# Nanobody designs against a Stage 0 sporulation protein A homolog

The target was a Stage 0 sporulation protein A homolog from Bacillota, possibly a single domain of it.

Target sequence: MRKILIADDEISLRFLISETLDDDDSEIYQAKDGQEALELVYEKKPDLLILDVMMPKLTGYEVIEKLGTDKGNMKIMLLTAKAQLSDREKAMESGADYFLTKPFSPMELLDKVDNIFQLHSKKEEEL

Starting nanobody (VHH), numbered sequentially: QVQLVESGGGPVEAGGSLRLSCAASGRTSGLAFMAWFRQAPGKEREFLSVLNWRSGRTSIADSVKGRFTMSRDPAKITVYLQMNGLKPEDTAVYYCAALLFGVPIKSGGDGLFSDWGQGTQVTVSS

Co-folded model of the target and the binder:
């Protein structure tokens, strides 16, 4: 069972991401801002956090910072803006594990998330 | 590209019902989502409902929940909007929209959808 938390303040985009990823092997949670994202990380302990940078209350970077070592084995994928080189540089330094650049298609999202979980499965089998 | 043709609009008395249809054609193999919007005169386009094409799951805007329902016919590649308990404030042009699986999402709201029909007029008289 793949536990995925989606944190994005745009309700329509958050819904679309959730519906794209929803299947029988996944449990999807949604957060509308950075504070709710932080709370649901502790409450639900997801395997993957899909985290937008620009959110009210706490930004995506502030969520990562506040988690610190409490992140544990959870993977973080930042949703980043394509047009800002400083955002990409900051994302690479933030402690996020993966990045997905906006705009993206439902297919790109699915492929990225599937690869993240497949890499985890392969790593565990090899150990 | 997907071509979308809405039908089923027209005049209706308050309290009445209509069923709108939207038939999709063209490159439909990559269809991911279909949606209904409406635009009243002088108003911004309003989201009403979305359907995940693969699962058949739907979501309805709170403003019309309990009165409007969305459904599909996969064989006809068609979605429906059943509208019950119609009110004069439901008067608008109703639009069908679609998003293909391989097409990037440009923005939220109506920017989520890449293909649009021309719309069908619904007029609710008191």
């Amino acid at each position: 069972m793949r536990k995925i938390l989606i944190a994005d303040d745009e309700i329509s985009l958050r819904f679309l991401i959730s519906e794209t990823l929803d299947d029988d092997d996944s449990e999807i949670y949604q957060a509308k801002d950075g504070q709710e994202a932080l709370e649901l990380v502790y409450e639900k302990k997801p395997d993957l956090l899909i985290l937008d940078v620009m959110m009210p209350k706490l930004t995506g970077y502030e969520v990562i910072e506040k988690l610190g070592t409490d992140k544990g084995n959870m993977k973080i994928m930042l949703l980043t803006a394509k047009a800002q080189l400083s955002d990409r540089e900051k994302a690479m330094e933030s402690g996020a594990d993966y990045f997905l650049t906006k705009p993206f298609s439902p297919m790109e999202l699915l492929d990225k998330v599937d690869n993240i979980f497949q890499l985890h499965s392969k790593k565990e089998e090899e150990l | 590209q997907v071509q979308l043709v809405e039908s089923g609009g027209g005049p209706v008395e308050a309290g009445g019902s209509l069923r709108l249809s939207c038939a999709a054609s063209g490159r439909t193999s990559g269809l991911a989502f279909m949606a209904w919007f409406r635009q009243a005169p002088g108003k911004e386009r309003e989201f009403l409902s979305v359907l995940n094409w693969r699962s058949g799951r739907t979501s309805i805007a709170d403003s019309v929940k309990g009165r409007f329902t969305m459904s599909r016919d996969p064989a006809k590649i068609t979605v429906y909007l059943q509208m019950n308990g119609l009110k004069p404030e439901d008067t608008a042009v109703y639009y069908c929209a679609a998003l293909l699986f391989g097409v990037p999402i440009k923005s939220g709201g109506d920017g989520l959808f890449s293909d649009w029909g021309q719309g069908t007029q619904v007029t609710v008289s008191s």

All structures here were modeled, and the effects on binding are estimates from those models that no experiment has tested.

Design 1. Threonine in place of Val50, in the binder's CDR2, was predicted to be neutral. Valine lay against the target's helical residue Phe15, and threonine kept that contact, while binder Leu99 gained one with target Leu16. The two side chains have nearly the same branched shape, which probably let the site tolerate a hydroxyl group. The starting nanobody remained the reference, the best design so far and the basis for the next edit.

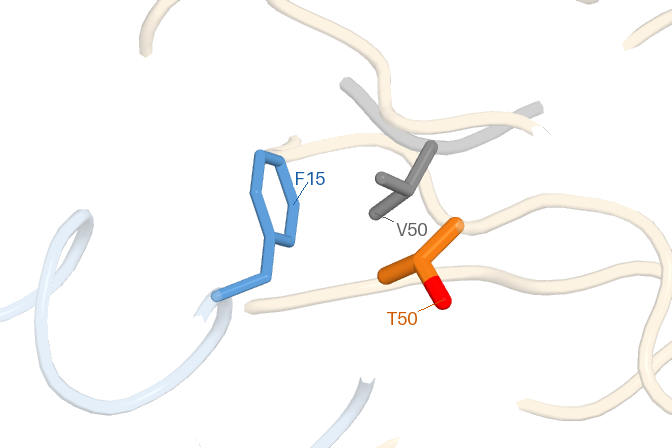
Threonine in place of Val50 beside target Phe15, with the old side chain in gray, the new one in orange and target residues in blue. The close-ups each come from a single predicted structure, whose polar contacts are dashed; the text goes by what most predictions agree on, which may be fewer bonds.

Design 2. With lysine in place of Pro104 in CDR3, the design ranked about level with the reference. Proline rested on Pro103 in a target loop. Lysine retained that contact, reached target Phe104 and formed a salt bridge with target Glu108. Exposed charge pairs often contribute little, and any gain here may have been offset by losing proline's rigidity. The edit was not kept.

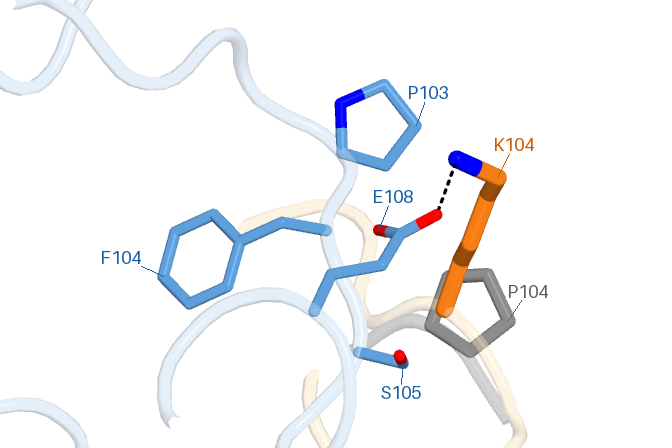
Lysine in place of Pro104, shown with target Pro103, Phe104, Ser105 and Glu108.

Design 3. Isoleucine in place of Phe101 in CDR3 made no clear difference in silico. Phenylalanine covered the target's hydrophobic Pro106, Met107 and Leu110, and its backbone was hydrogen-bonded to that of Met107. The smaller isoleucine preserved all of this except the Leu110 contact. Elsewhere, binder Asn52 and Arg57 lost their hydrogen bond and salt bridge to target Glu19, and binder Leu112 left target Leu13. Why these losses cost so little was unclear. Phe101 stayed.

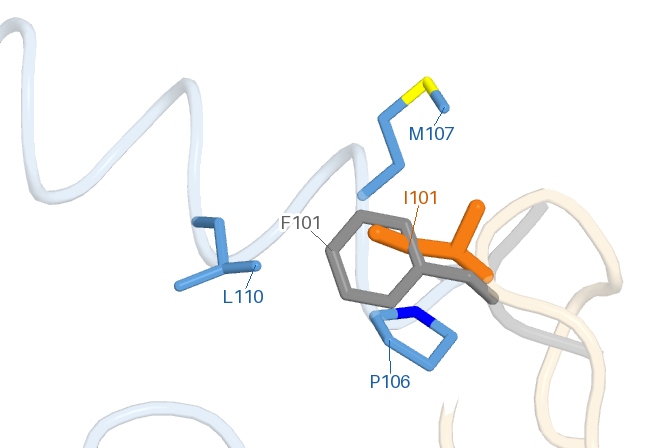
Isoleucine in place of Phe101, with target Pro106, Met107 and Leu110.

Design 4. Tyrosine in place of Pro104 in CDR3 ranked worse than the reference. Like lysine before it, tyrosine added target Phe104 to the existing contact with target Pro103, but it made no salt bridge. One reading that fits both variants is that removing proline carried a cost, which lysine's charge pair repaid and the aromatic ring did not. Proline was retained.

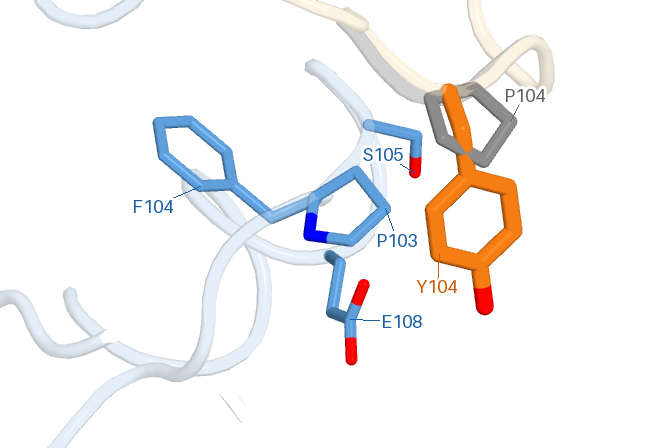
Tyrosine in place of Pro104, shown with target Pro103, Phe104, Ser105 and Glu108.

Design 5. Isoleucine in place of Leu100 in CDR3 was computed to be unfavorable. Either side chain only grazed target Pro106, and the sole contact gained was between binder Leu99 and target Leu16, so the contacts did not explain the decline. Isoleucine branches closer to the backbone and may have suited the loop's shape less well. The edit was dropped.

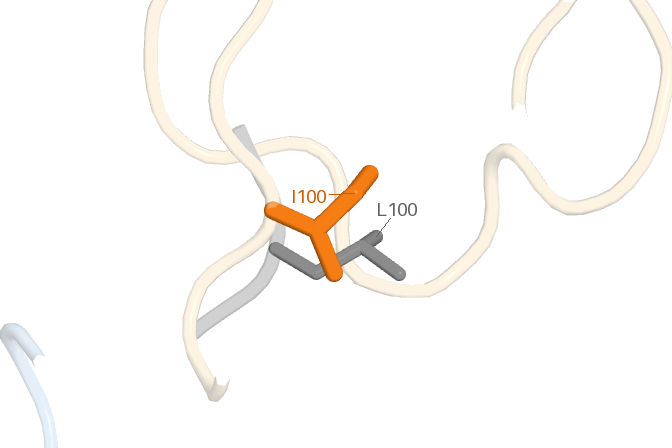
Isoleucine in place of Leu100, with no target residue near enough to be drawn.

Design 6. Aspartate in place of Gly102 in CDR3 outperformed the reference in silico. Glycine had only marginal contact with target Ser105 and Met107, whereas aspartate settled against Met107. It formed no salt bridge, so the benefit plausibly came from putting a side chain against the methionine or from making the loop less flexible. This design became the reference.

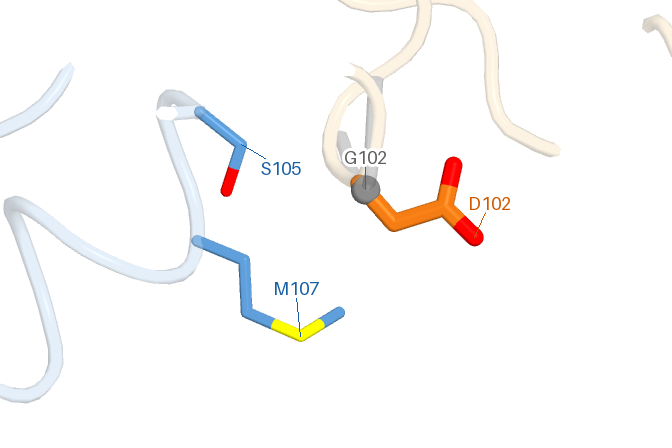
Aspartate in place of Gly102, near target Ser105 and Met107.

Design 7. Alanine in place of Gly108 in CDR3 left the ranking essentially unchanged. Both residues sat at the fringe of the interface, just brushing Glu10 in a target loop. Binder Ile105 gained a contact with target Leu16, but the added methyl group itself found nothing substantial to rest on. Glycine was kept.

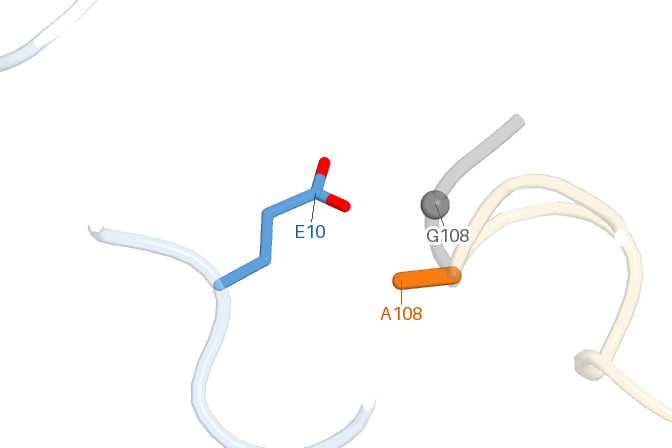
Alanine in place of Gly108, next to target Glu10.

Design 8. Asparagine in place of Ile105 in CDR3 was predicted to bind about as well as the reference. Isoleucine had contacted target Leu13 and Pro106 and made a backbone-to-backbone hydrogen bond with target Phe104. The polar asparagine gave these up and lay against target Pro103 instead, and binder Phe101 lost target Leu110. Meanwhile, binder Phe33, Phe47 and Asn52 picked up target Pro106, Ile11 and Phe15, respectively. This redistribution may have compensated for the losses. The edit was not adopted.

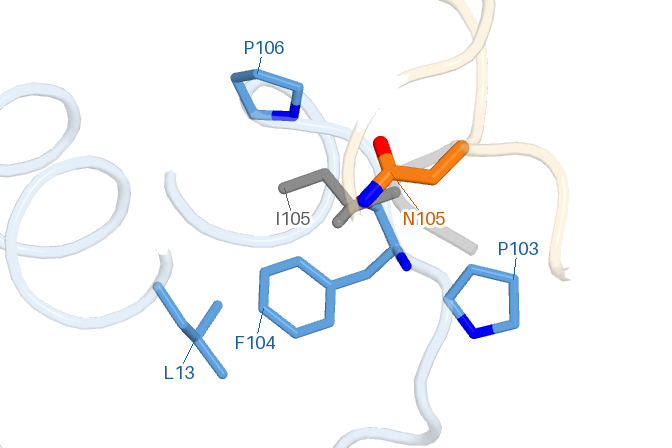
Asparagine in place of Ile105, with target Leu13, Pro103, Phe104 and Pro106.

Design 9. Phenylalanine in place of Leu99 in CDR3 was predicted to be strongly deleterious. Both side chains contacted target Pro106, so the contacts alone did not account for so large an effect. The rigid, bulkier ring may have fitted poorly in a space suited to leucine, despite being hydrophobic too. Leu99 stayed.

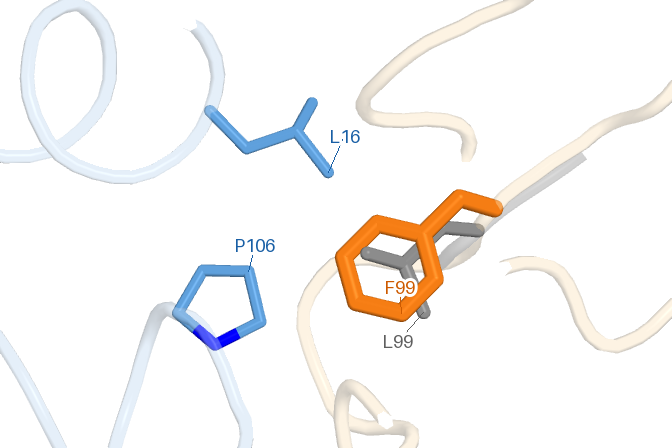
Phenylalanine in place of Leu99, beside target Leu16 and Pro106.

Design 10. With phenylalanine in place of Leu100 in CDR3, the predicted effect was neutral. The ring, like leucine, made only glancing contact with target Pro106. Because this position accepted a larger residue but fared worse with isoleucine, branching near the backbone seemed a likelier constraint than size. The reference was unchanged.

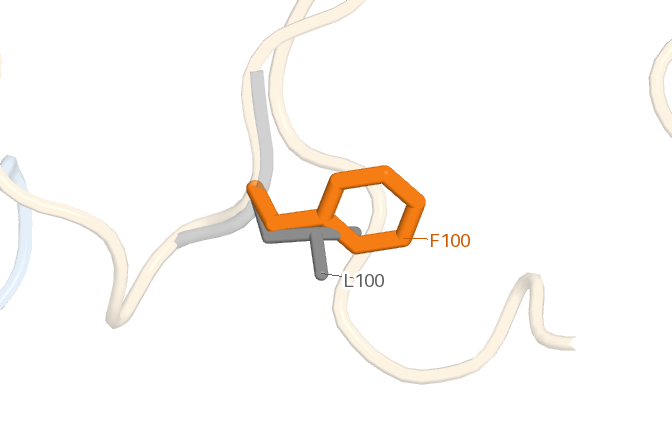
Phenylalanine in place of Leu100, with no target residue within drawing range.

Design 11. Serine in place of Asn52 in CDR2 ranked better than the reference. Asparagine had hydrogen-bonded to target Glu19, and serine kept such a bond while also fitting against Glu19 and target Phe15. Its binder neighbors joined in: Ser55 hydrogen-bonded to Glu19, Arg54 bonded to that residue's backbone, and Arg57 lay against it. In CDR3, Ile105 lost target Pro106 and Leu112 lost target Leu16. The shorter side chain probably let CDR2 close around the glutamate, whose carboxylate is a good acceptor for hydroxyl groups. This design, which also carried Asp102, became the reference.

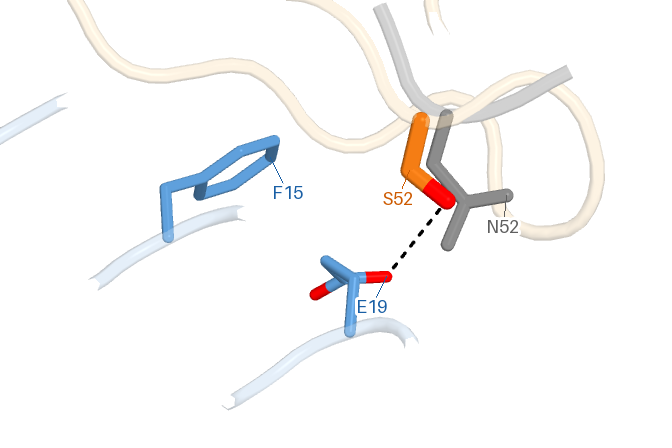
Serine in place of Asn52, with target Phe15 and Glu19.

Design 12. Lysine in place of Phe33 in CDR1 ranked far worse. Phenylalanine had spanned Phe15, Leu16 and Glu19 on the target helix. With lysine, the complex could not be modeled reliably, so no new contacts could be assigned. Although Glu19 offered a possible charge partner, losing the ring and bringing a charge to a largely hydrophobic patch probably disrupted the interface. The edit was discarded.

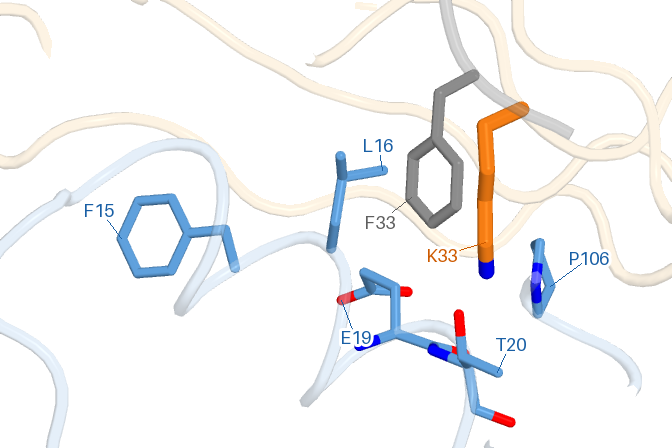
Lysine in place of Phe33, shown with target Phe15, Leu16, Glu19, Thr20 and Pro106.

Design 13. Isoleucine in place of Thr58 in CDR2 was computed to be neither favorable nor unfavorable. Both residues were only just in reach of target Phe15. Extra hydrophobic surface presumably offered little at a position so weakly engaged with the target. Threonine remained.

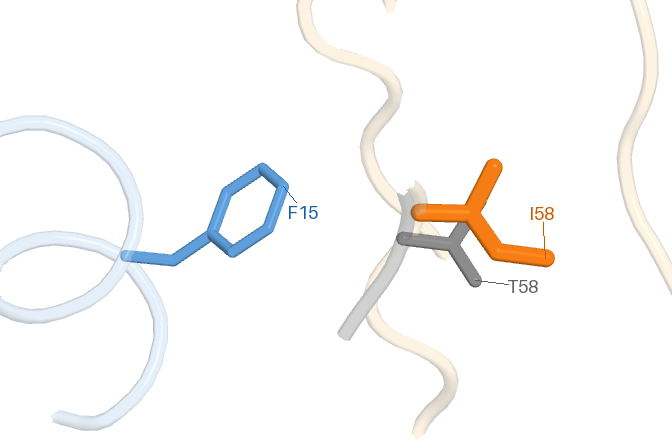
Isoleucine in place of Thr58, near target Phe15.

Design 14. Arginine in place of Ser52 in CDR2 underperformed the reference by a wide margin in silico. Serine had nestled against target Phe15 and Glu19, but arginine only hydrogen-bonded to the Glu19 backbone and made no salt bridge. Binder Arg54 and Ser55 lost their bonds to Glu19. The pose also shifted: binder Phe33 exchanged target Phe15 for Thr20, while binder Phe47 and Ile105 gained target Phe15 and Leu13, respectively. The order of serine, then asparagine, then arginine suggested that small size mattered more here than complementary charge. Ser52 was kept.

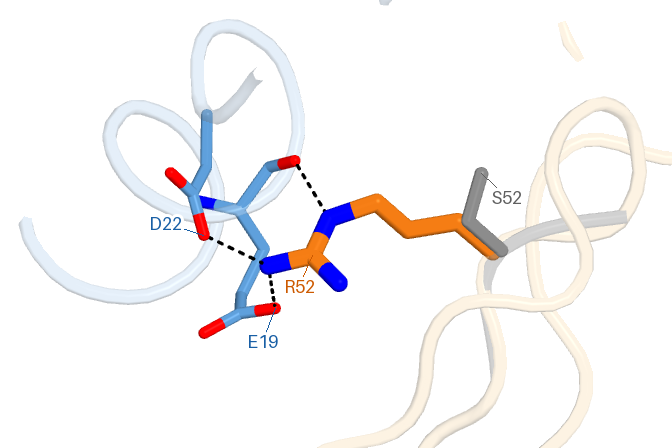
Arginine in place of Ser52, with target Glu19 and Asp22 and the old binder laid onto the new pose.

Design 15. Serine in place of Leu112 in CDR3 was predicted to bind worse. Leucine had covered Ser12 and Leu13 of the target helix, whereas serine merely skimmed target Leu16. Binder Leu99 also lost target Pro106, although binder Ile105 regained it. A short polar side chain probably could not replace leucine's hydrophobic cover, and the edit was dropped.

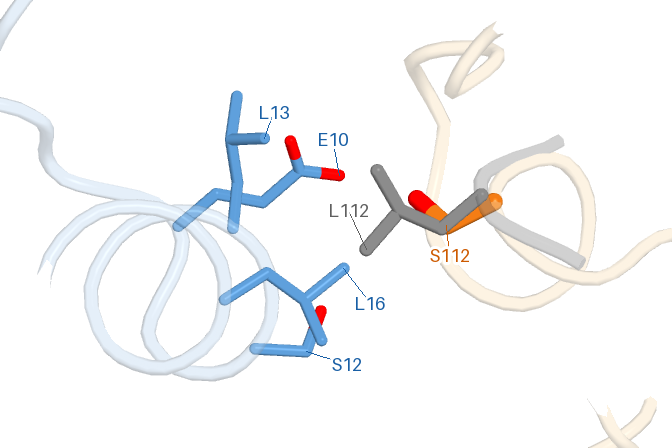
Serine in place of Leu112, with target Glu10, Ser12, Leu13 and Leu16.

Design 16. Valine in place of Asp102 in CDR3 ranked on a par with the reference. Valine rested against target Met107 just as aspartate had. This suggested that the earlier gain over glycine came from having a side chain there and did not require a negative charge. Asp102 was retained.

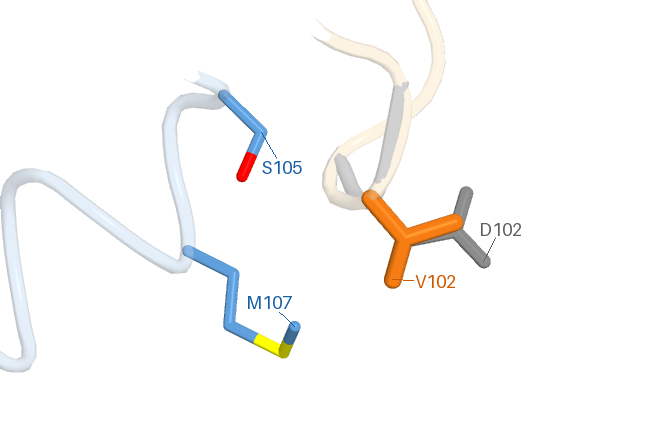
Valine in place of Asp102, near target Ser105 and Met107.

Design 17. Phenylalanine in place of Ser59 in CDR2 was predicted to be neutral. Serine touched target Phe15, and the ring extended that contact to target Ile11. Binder Leu112 regained target Leu16, while binder Ile105 lost its packing against target Phe104. The position evidently had room for a larger group, but the gains and loss may have cancelled out. The edit was not kept.

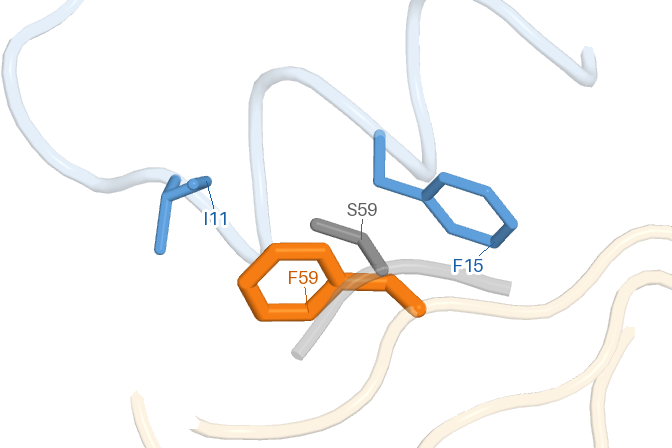
Phenylalanine in place of Ser59, beside target Ile11 and Phe15.

The best design overall was design 11, with aspartate in place of Gly102 and serine in place of Asn52. It ranked far better than the starting nanobody, and its interface was modeled with confidence.

Final sequence: QVQLVESGGGPVEAGGSLRLSCAASGRTSGLAFMAWFRQAPGKEREFLSVLSWRSGRTSIADSVKGRFTMSRDPAKITVYLQMNGLKPEDTAVYYCAALLFDVPIKSGGDGLFSDWGQGTQVTVSS

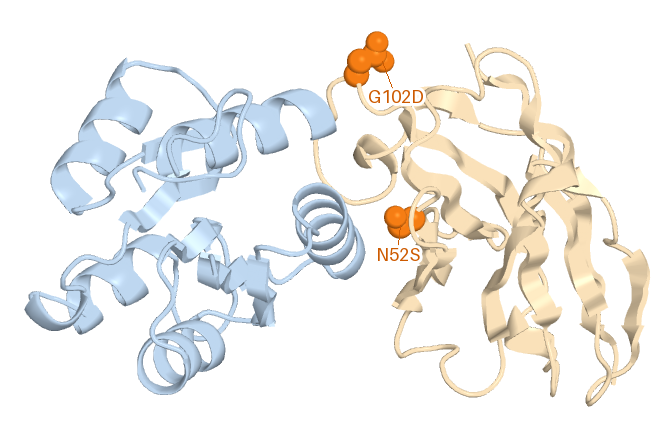
The final complex, with the target in pale blue, the binder in pale orange and the edited side chains, Ser52 and Asp102, as orange spheres.

The predictions favored a binder that covered the target's hydrophobic surface and surrounded its Glu19 with polar partners. On the helix bearing target Leu13, Phe15 and Leu16, they favored the aromatic ring of binder Phe33 and the hydrophobic side chain of binder Leu112. At target Glu19, they favored a small hydrogen-bonding residue at binder position 52, supported by Arg54, Ser55 and Arg57, the last forming salt bridges with target Glu19 and Asp22.

Around target Pro106 and Met107, the models favored leucine at binder position 99, accepted phenylalanine or isoleucine at 101, and preferred a modest side chain, charged or not, to glycine at 102. Binder positions 50, 58, 59, 105 and 108 tolerated the edits tried without improving, so an added contact was not in itself a predicted gain. The computed results argued most strongly against lysine at binder position 33, arginine at 52 and phenylalanine at 99, and also against isoleucine at 100, tyrosine at 104 and serine at 112.